The target is a redoxin domain-containing protein from a Betaproteobacteria bacterium. The site combines exposed loops with neighbouring helices and strands, presenting both hydrophobic and charged side chains.

Target sequence: MAGLAARAGRCWARLGLIVVLGFAGASHAAAPVTGKLVVPATAAVAPLELRDMAGKLHRLSDYRGKVVLVNFWASWCEPCRDEMPSMNVLKQRMDGIRKDAFVVLAVNYAENEIRIGTFLQQQPLDFPVLLDPFSEVWRAWKPGLLPASFLIGRDGGLRYRVLGELDWAGPEAERAVRGLMQEKP

The starting binder, a 63-residue minibinder: MSKFRFIIYDLETGEEIEVDESELRRMEDFLRGSRNLVVADEDADNLEEILAQLRETYERRRR

The predicted pose of the binder on its target:
């Protein structure tokens, strides 16, 4: 049956057994996992060219001059879903300062239009949802975990990375985005 | 030779399991509702350090 593999480089073993036991703490709606805005070592960004749910093609380069939040998510990812309302709030606040200067692009990890559409019927979003069904952007951007987010400056350079959930309506995220909106393109 | 392998990491215990894409898909309902579980690409840069930082933050907030 299975025996294999033992040890190719990580702790492998416990899937069949641990799935039951290692996750024993079933309900943890109050578990507070908060990411941080981190200045990355390089400002380089991988290409992004994806269609949204309406079929419109989005290229990251089309957003030069704007601050862009690129968010990686999946409909089954609870912390991904939890942070998304705060992104709507942040977008609305920044539009109040300078309309359309801040854009959110929500890149879905590997789901099809039916699953994404079912999610959006339950939780509408005020920003584009982009399709990455073959994980090409995921692989190129290497976000590392779900959720992960990247703040892109007006010149197209990466300014911040957030690994894990963040309150995007909080004062640190707002200060960061407002600051980026004031940089020269 | 799976295209992607993921780590499901438990912030409460520090334990992890490695799953492929089909295993991850079968776990979606379980993951939906589990705030202590982090799903990460096994090939992510600095993964061990990132997961340790996330767990440290999680533990600090629970004290």
């Amino acid at each position: 049956m299975a025996g294999l593999a033992a040890r190719a480089g990580r702790c492998w073993a416990r899937l069949g057994l641990i799935v039951v036991l290692g996750f024993a703490g079933a309900s943890h709606a109050a578990a507070p996992v908060t990411g941080k805005l981190v200045v990355p070592a390089t400002a380089a960004v991988a290409p992004l060219e994806l269609r949204d749910m309406a079929g419109k093609l989005h290229r990251l380069s089309d957003y030069r001059g704007k601050v862009v939040l690129v968010n990686f998510w999946a409909s089954w990812c609870e912390p991904c879903r939890d942070e998304m309302p705060s992104m709507n709030v942040l977008k609305q606040r920044m539009d109040g300062i300078r309309k359309d200067a801040f854009v959110v692009l929500a890149v879905n990890y590997a789901e099809n239009e039916i699953r994404i559409g079912t999610f959006l019927q339950q939780q509408p979003l005020d920003f584009p949802v982009l399709l990455d069904p073959f994980s090409e952007v995921w692989r190129a951007w290497k976000p590392g975990l779900l959720p992960a987010s990247f703040l892109i400056g007006r010149d197209g350079g990466l300014r911040y990375r957030v690994l894990g959930e963040l309150d995007w309506a909080g004062p640190e995220a707002e200060r960061a985005v407002r600051g980026l909106m004031q940089e020269k393109p | 030779m799976s295209k992607f392998r993921f780590i499901i990491y438990d912030l409460e215990t520090g334990e992890e399991i490695e799953v492929d894409e089909s295993e991850l898909r079968r776990m979606e309902d379980f993951l939906r509702g589990s705030r202590n579980l982090v799903v990460a690409d096994e090939d992510a840069d600095n993964l061990e350090e990132i997961l340790a930082q996330l767990r440290e933050t999680y533990e600090r907030r629970r004290r």

All structures and outcomes here are model predictions, untested by experiment. Each design is compared with the baseline, the best design up to that point.

## Design 1: position 38

With phenylalanine in place of Val38, in the binder's third strand, the design scores far below the baseline. Valine lies against the target's Leu145, whereas the variant cannot be placed reliably. The ring may not fit this arrangement of the interface.

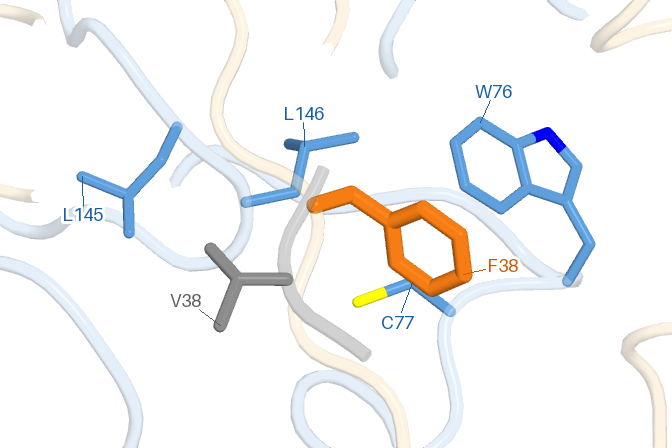
Phenylalanine in place of Val38 near target Trp76 and Leu145, with the old side chain gray, the new orange and target residues blue. The close-ups each come from a single predicted structure, whose polar contacts are dashed; the text follows the consensus of the predictions, so the two can differ.

## Design 2: positions 11, 24 and 61

Tryptophan in place of Leu11, aspartate in place of Leu24 and methionine in place of Arg61 together score far below the baseline. Originally, Leu11 meets target Val33, Leu24 rests on Trp76, and Arg61 grazes Pro32 and Thr34. No convincing complex forms now. A charge against Trp76 is a plausible cost, but the edits cannot be separated.

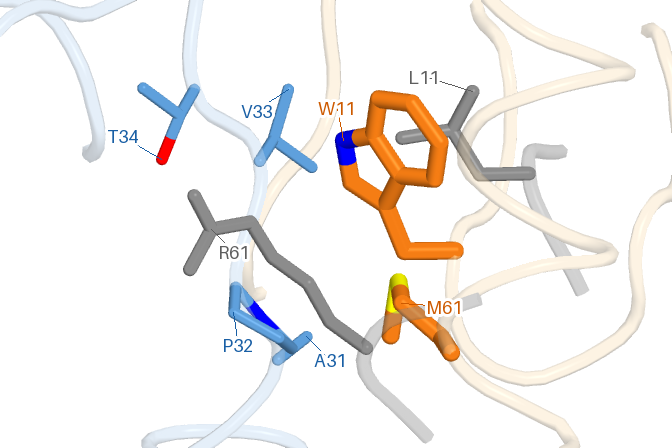
The edits at 11 and 61 beside target Pro32, Val33 and Thr34.

## Design 3: positions 38, 40 and 42

This design has threonine in place of Val38, glutamate in place of Ala40 and glutamine in place of Glu42, and scores far below the baseline. Val38 and Ala40 both contact target Leu145, while Glu42 has no stable partner. The variant's placement is uncertain, perhaps because polar groups now face that leucine.

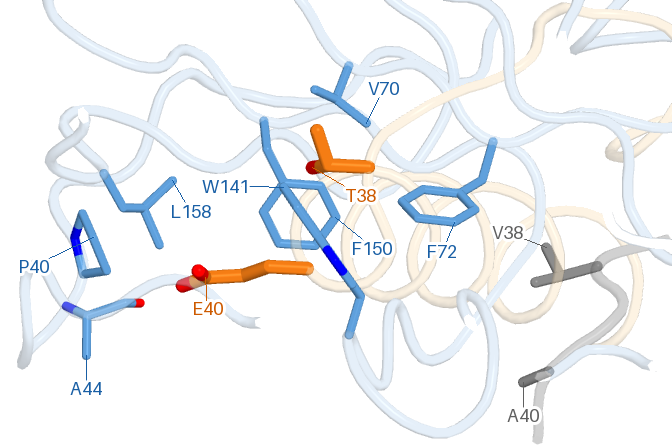
The edits at 38 and 40, with target Phe72, Trp141 and Phe150.

## Design 4: position 35

Leucine in place of Arg35 scores below the baseline. This loop arginine forms salt bridges with the target's Glu78 and Asp82, which leucine cannot do. It finds no lasting contact, the binder shifts, and its Leu24 leaves target Trp76.

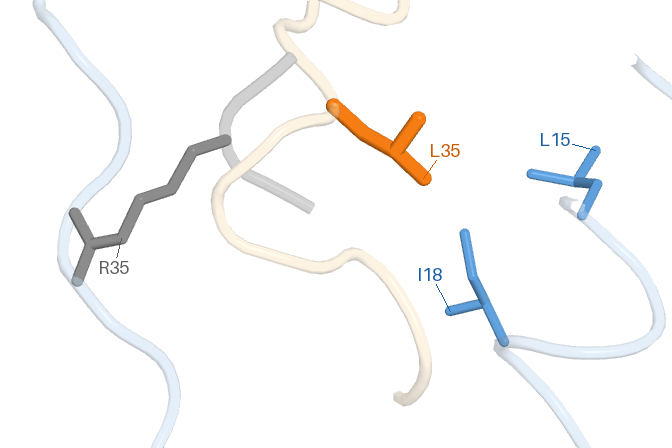
Leucine in place of Arg35, with target Leu15 and Ile18.

## Design 5: position 23

Putting phenylalanine in place of Glu23, in the first helix, drops the score far below the baseline. The glutamate only brushes target Leu15, so the contacts do not explain why the variant has no dependable binding position.

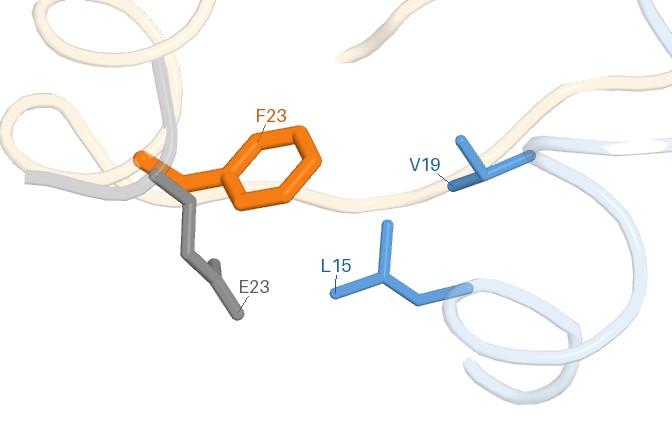
Phenylalanine in place of Glu23 near target Leu15 and Val19.

## Design 6: position 53

Methionine in place of Gln53, in the second helix, scores far above the baseline and is carried forward. Glutamine makes no consistent contact, but methionine settles against target Thr34 and Leu163, where a flexible nonpolar chain probably suits the surface. The binder also shifts: its Asp45 pairs with target Lys142, while Ala40 leaves target Leu145.

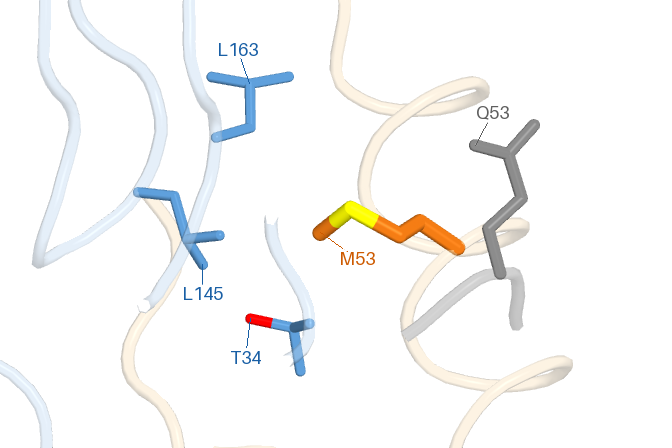
Methionine in place of Gln53 among target Thr34, Leu145 and Leu163.

## Design 7: positions 5, 32 and 53

Combining asparagine in place of Arg5, glutamine in place of Arg32 and phenylalanine in place of Met53 scores below the baseline. Position 5 has no steady partner either way. Gln32 keeps the backbone hydrogen bond to target Trp76 and removes a positive charge near Arg115. Phe53 retains methionine's partners and adds Gly35 and Leu145, but the binder moves and its Met27 loses target Trp12. Extra contacts evidently guarantee nothing, though no single edit can be blamed.

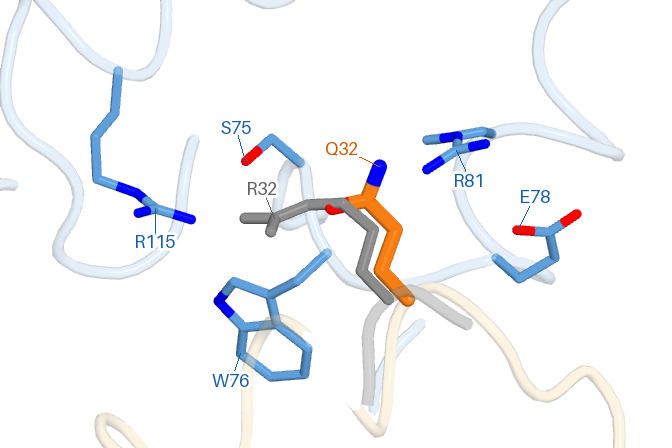
Glutamine in place of Arg32 near target Trp76, Arg81 and Arg115.

## Design 8: position 38

Phenylalanine in place of Val38, now alongside Met53, scores above the baseline and is kept. The position trades target Leu145 for Thr34, Pro79 and Pro147, and prolines make good partners for an aromatic face. Only Met53 distinguishes this sequence from design 1, so the shift that came with it may have made room.

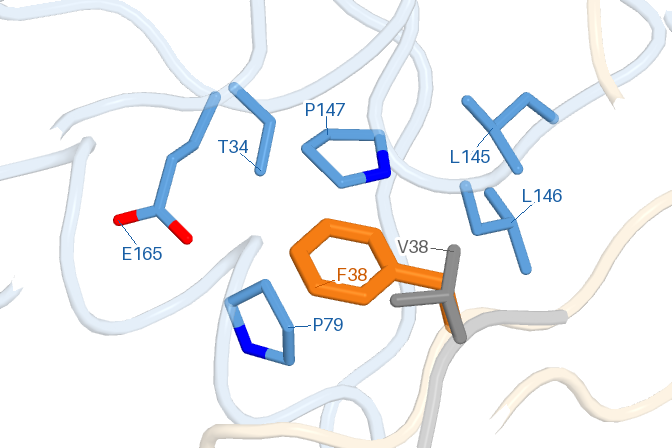
Phenylalanine in place of Val38 among target Thr34, Pro79 and Pro147.

## Design 9: positions 4, 34 and 42

With arginine in place of Phe4, asparagine in place of Ser34 and alanine in place of Glu42, the design scores above the baseline, and all three edits stay. Phe4 lies against target Tyr109, Ser135, Trp138 and Arg139; arginine instead hydrogen-bonds to Tyr109 and Ser135, despite the like charge of Arg139. Position 34 remains marginal and 42 has no stable contact. Elsewhere, binder Asn46 gains a hydrogen bond to the backbone of target Pro143, while Glu21 and Asp41 lose theirs to Tyr109 and Trp138. The credit belongs to the set.

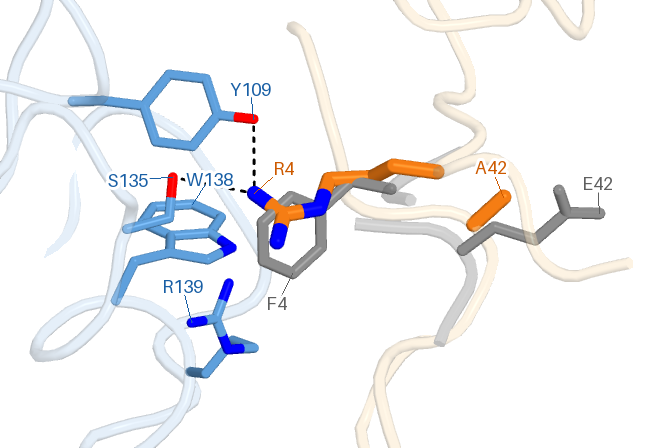
The edits at 4 and 42, with target Tyr109, Ser135, Trp138 and Arg139.

## Design 10: position 49

Lysine in place of Glu49, in the second helix, scores far below the baseline. Glutamate forms a salt bridge with target Arg161 and touches Leu163, whereas lysine meets Leu145. The reversed charge probably drives the accompanying shift, which separates binder Asn46 from Pro143 and Met53 from Thr34.

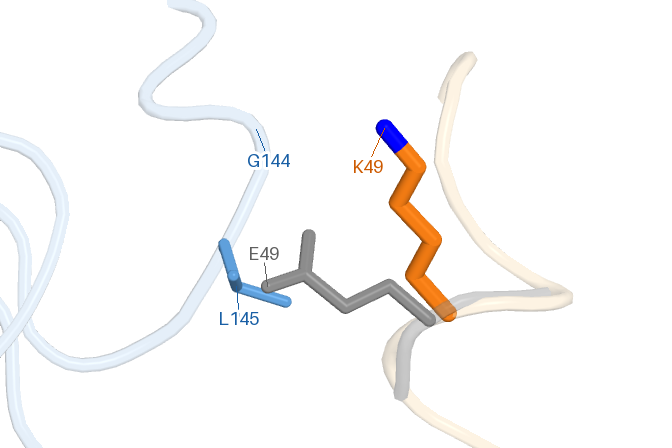
Lysine in place of Glu49 near target Gly144 and Leu145.

## Design 11: position 21

Aspartate in place of Glu21 scores about level with the baseline, which stands. The shorter acid gives up only a glancing contact with target Tyr109, apparently worth little.

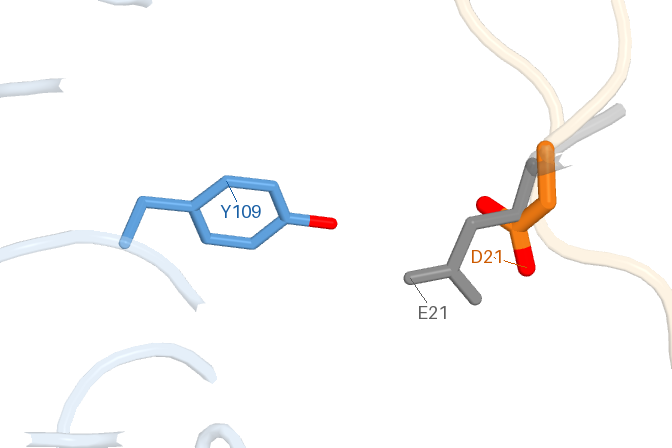
Aspartate in place of Glu21 near target Tyr109.

## Design 12: position 38

With asparagine in place of Phe38, the score is essentially unchanged and the baseline keeps phenylalanine. Asparagine loses target Pro147 and only skims Thr34 and Pro79, while binder Arg60 gains contacts with Pro32 and the backbone of Val33. These may compensate; either way, the ring is not essential here.

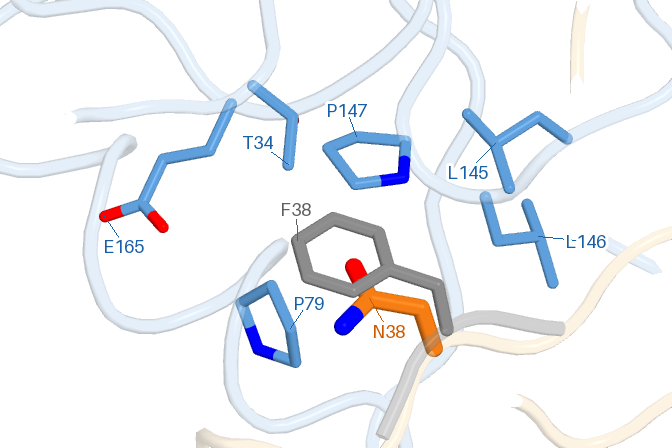
Asparagine in place of Phe38 among target Thr34, Pro79 and Pro147.

## Design 13: positions 8, 46 and 49

Tyrosine in place of Ile8, tryptophan in place of Asn46 and tyrosine in place of Glu49 score far below the baseline. Position 8 loses a faint contact with target Leu4. Trp46 exchanges the hydrogen bond to Pro143 for packing against Arg161 and Leu163, and Tyr49 keeps Leu163 but forfeits the Arg161 salt bridge. The binder shifts. Losing that bridge echoes design 10, although any of these edits could contribute.

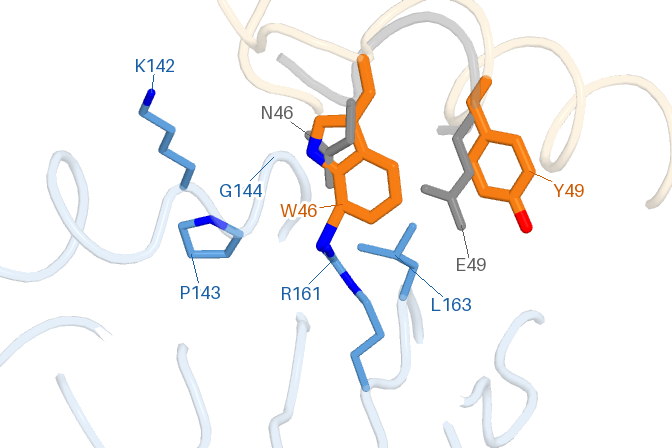
The edits at 46 and 49 near target Pro143, Arg161 and Leu163.

## Design 14: position 35

Glutamate in place of Arg35 puts the design far below the baseline. Arginine lies along target Glu78 and pairs with Asp82. With glutamate, the binder docks differently and this residue makes a backbone hydrogen bond with Arg115. Together with design 4, this suggests the acidic patch needs a positive partner.

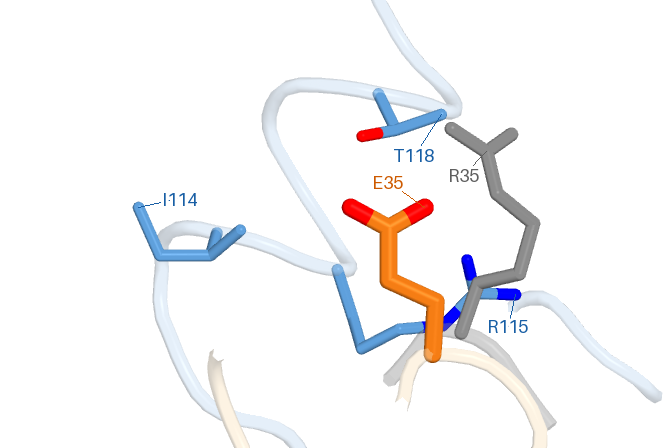
Glutamate in place of Arg35 near target Ile114, Arg115 and Thr118.

## Design 15: position 17

Leucine in place of Ile17, in the second strand, scores on a par with the baseline and is not adopted. Both isomers cover target Leu4 and Ala5, so branching seems to matter little.

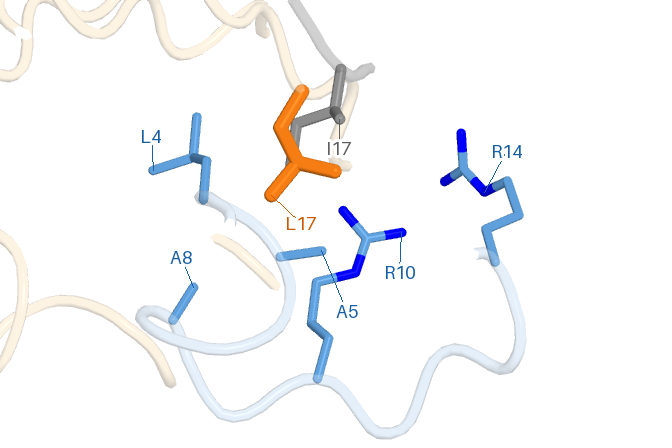
Leucine in place of Ile17 beside target Leu4 and Ala5.

## Design 16: position 50

A design with tyrosine in place of Ile50 scores far below the baseline. Isoleucine, on the second helix, sits against target Gly144 and Leu145. Tyrosine keeps Leu145 but swaps Gly144 for Leu163. It may be too bulky to nestle against the loop, though the contacts alone hardly explain so large a drop.

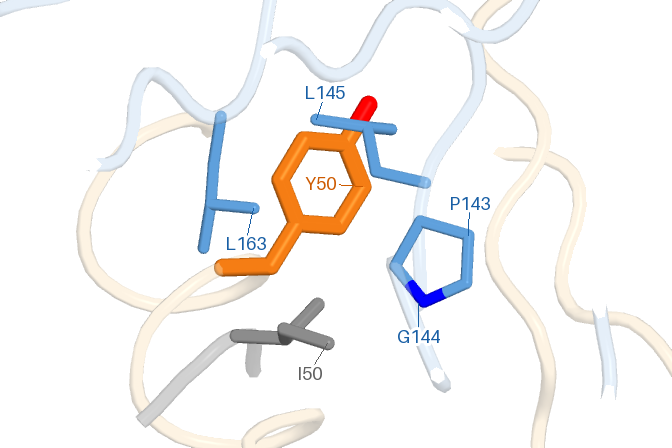
Tyrosine in place of Ile50 near target Gly144, Leu145 and Leu163.

## What the target wants

Design 9 is the best overall. It carries Arg4, Asn34, Phe38, Ala42 and Met53, scores far above the start, and has a confidently predicted interface.

Its sequence: MSKRRFIIYDLETGEEIEVDESELRRMEDFLRGNRNLFVADADADNLEEILAMLRETYERRRR

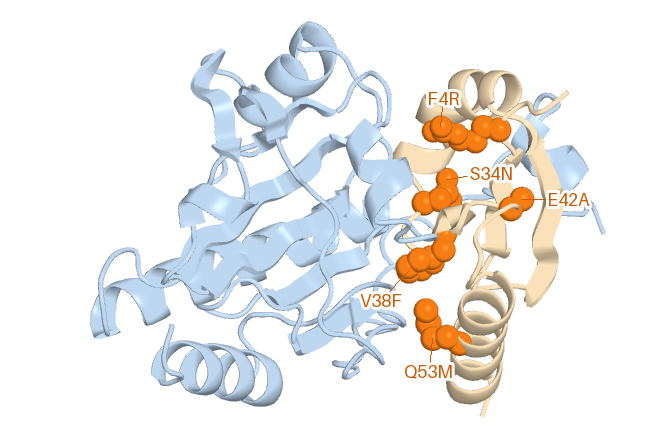
The whole final complex, with the target pale blue, the binder pale orange and side chains that differ from the start as orange spheres.

The predictions favor methionine at binder position 53 against target Thr34 and Leu163, with a compact hydrophobic residue at 50 against Gly144 and Leu145. They also favor complementary charges: arginine at 35 for the target's Glu78 and Asp82, and glutamate at 49 for its Arg161.

The modelled interface also rests on binder Leu24, Glu28, Leu31 and Arg32 around target Trp76, and on backbone hydrogen bonds from Val39 and Asp41 to target Leu146 and Gly144, though none of these is tested alone. Positions 17 and 21 tolerate conservative edits, and 38 accepts phenylalanine or asparagine in the later, Met53-containing designs.

The predictions argue against removing or reversing the charges at 35 and 49, against tyrosine at 50 or phenylalanine at 23, and against assuming that an edit behaves the same once the binder has shifted.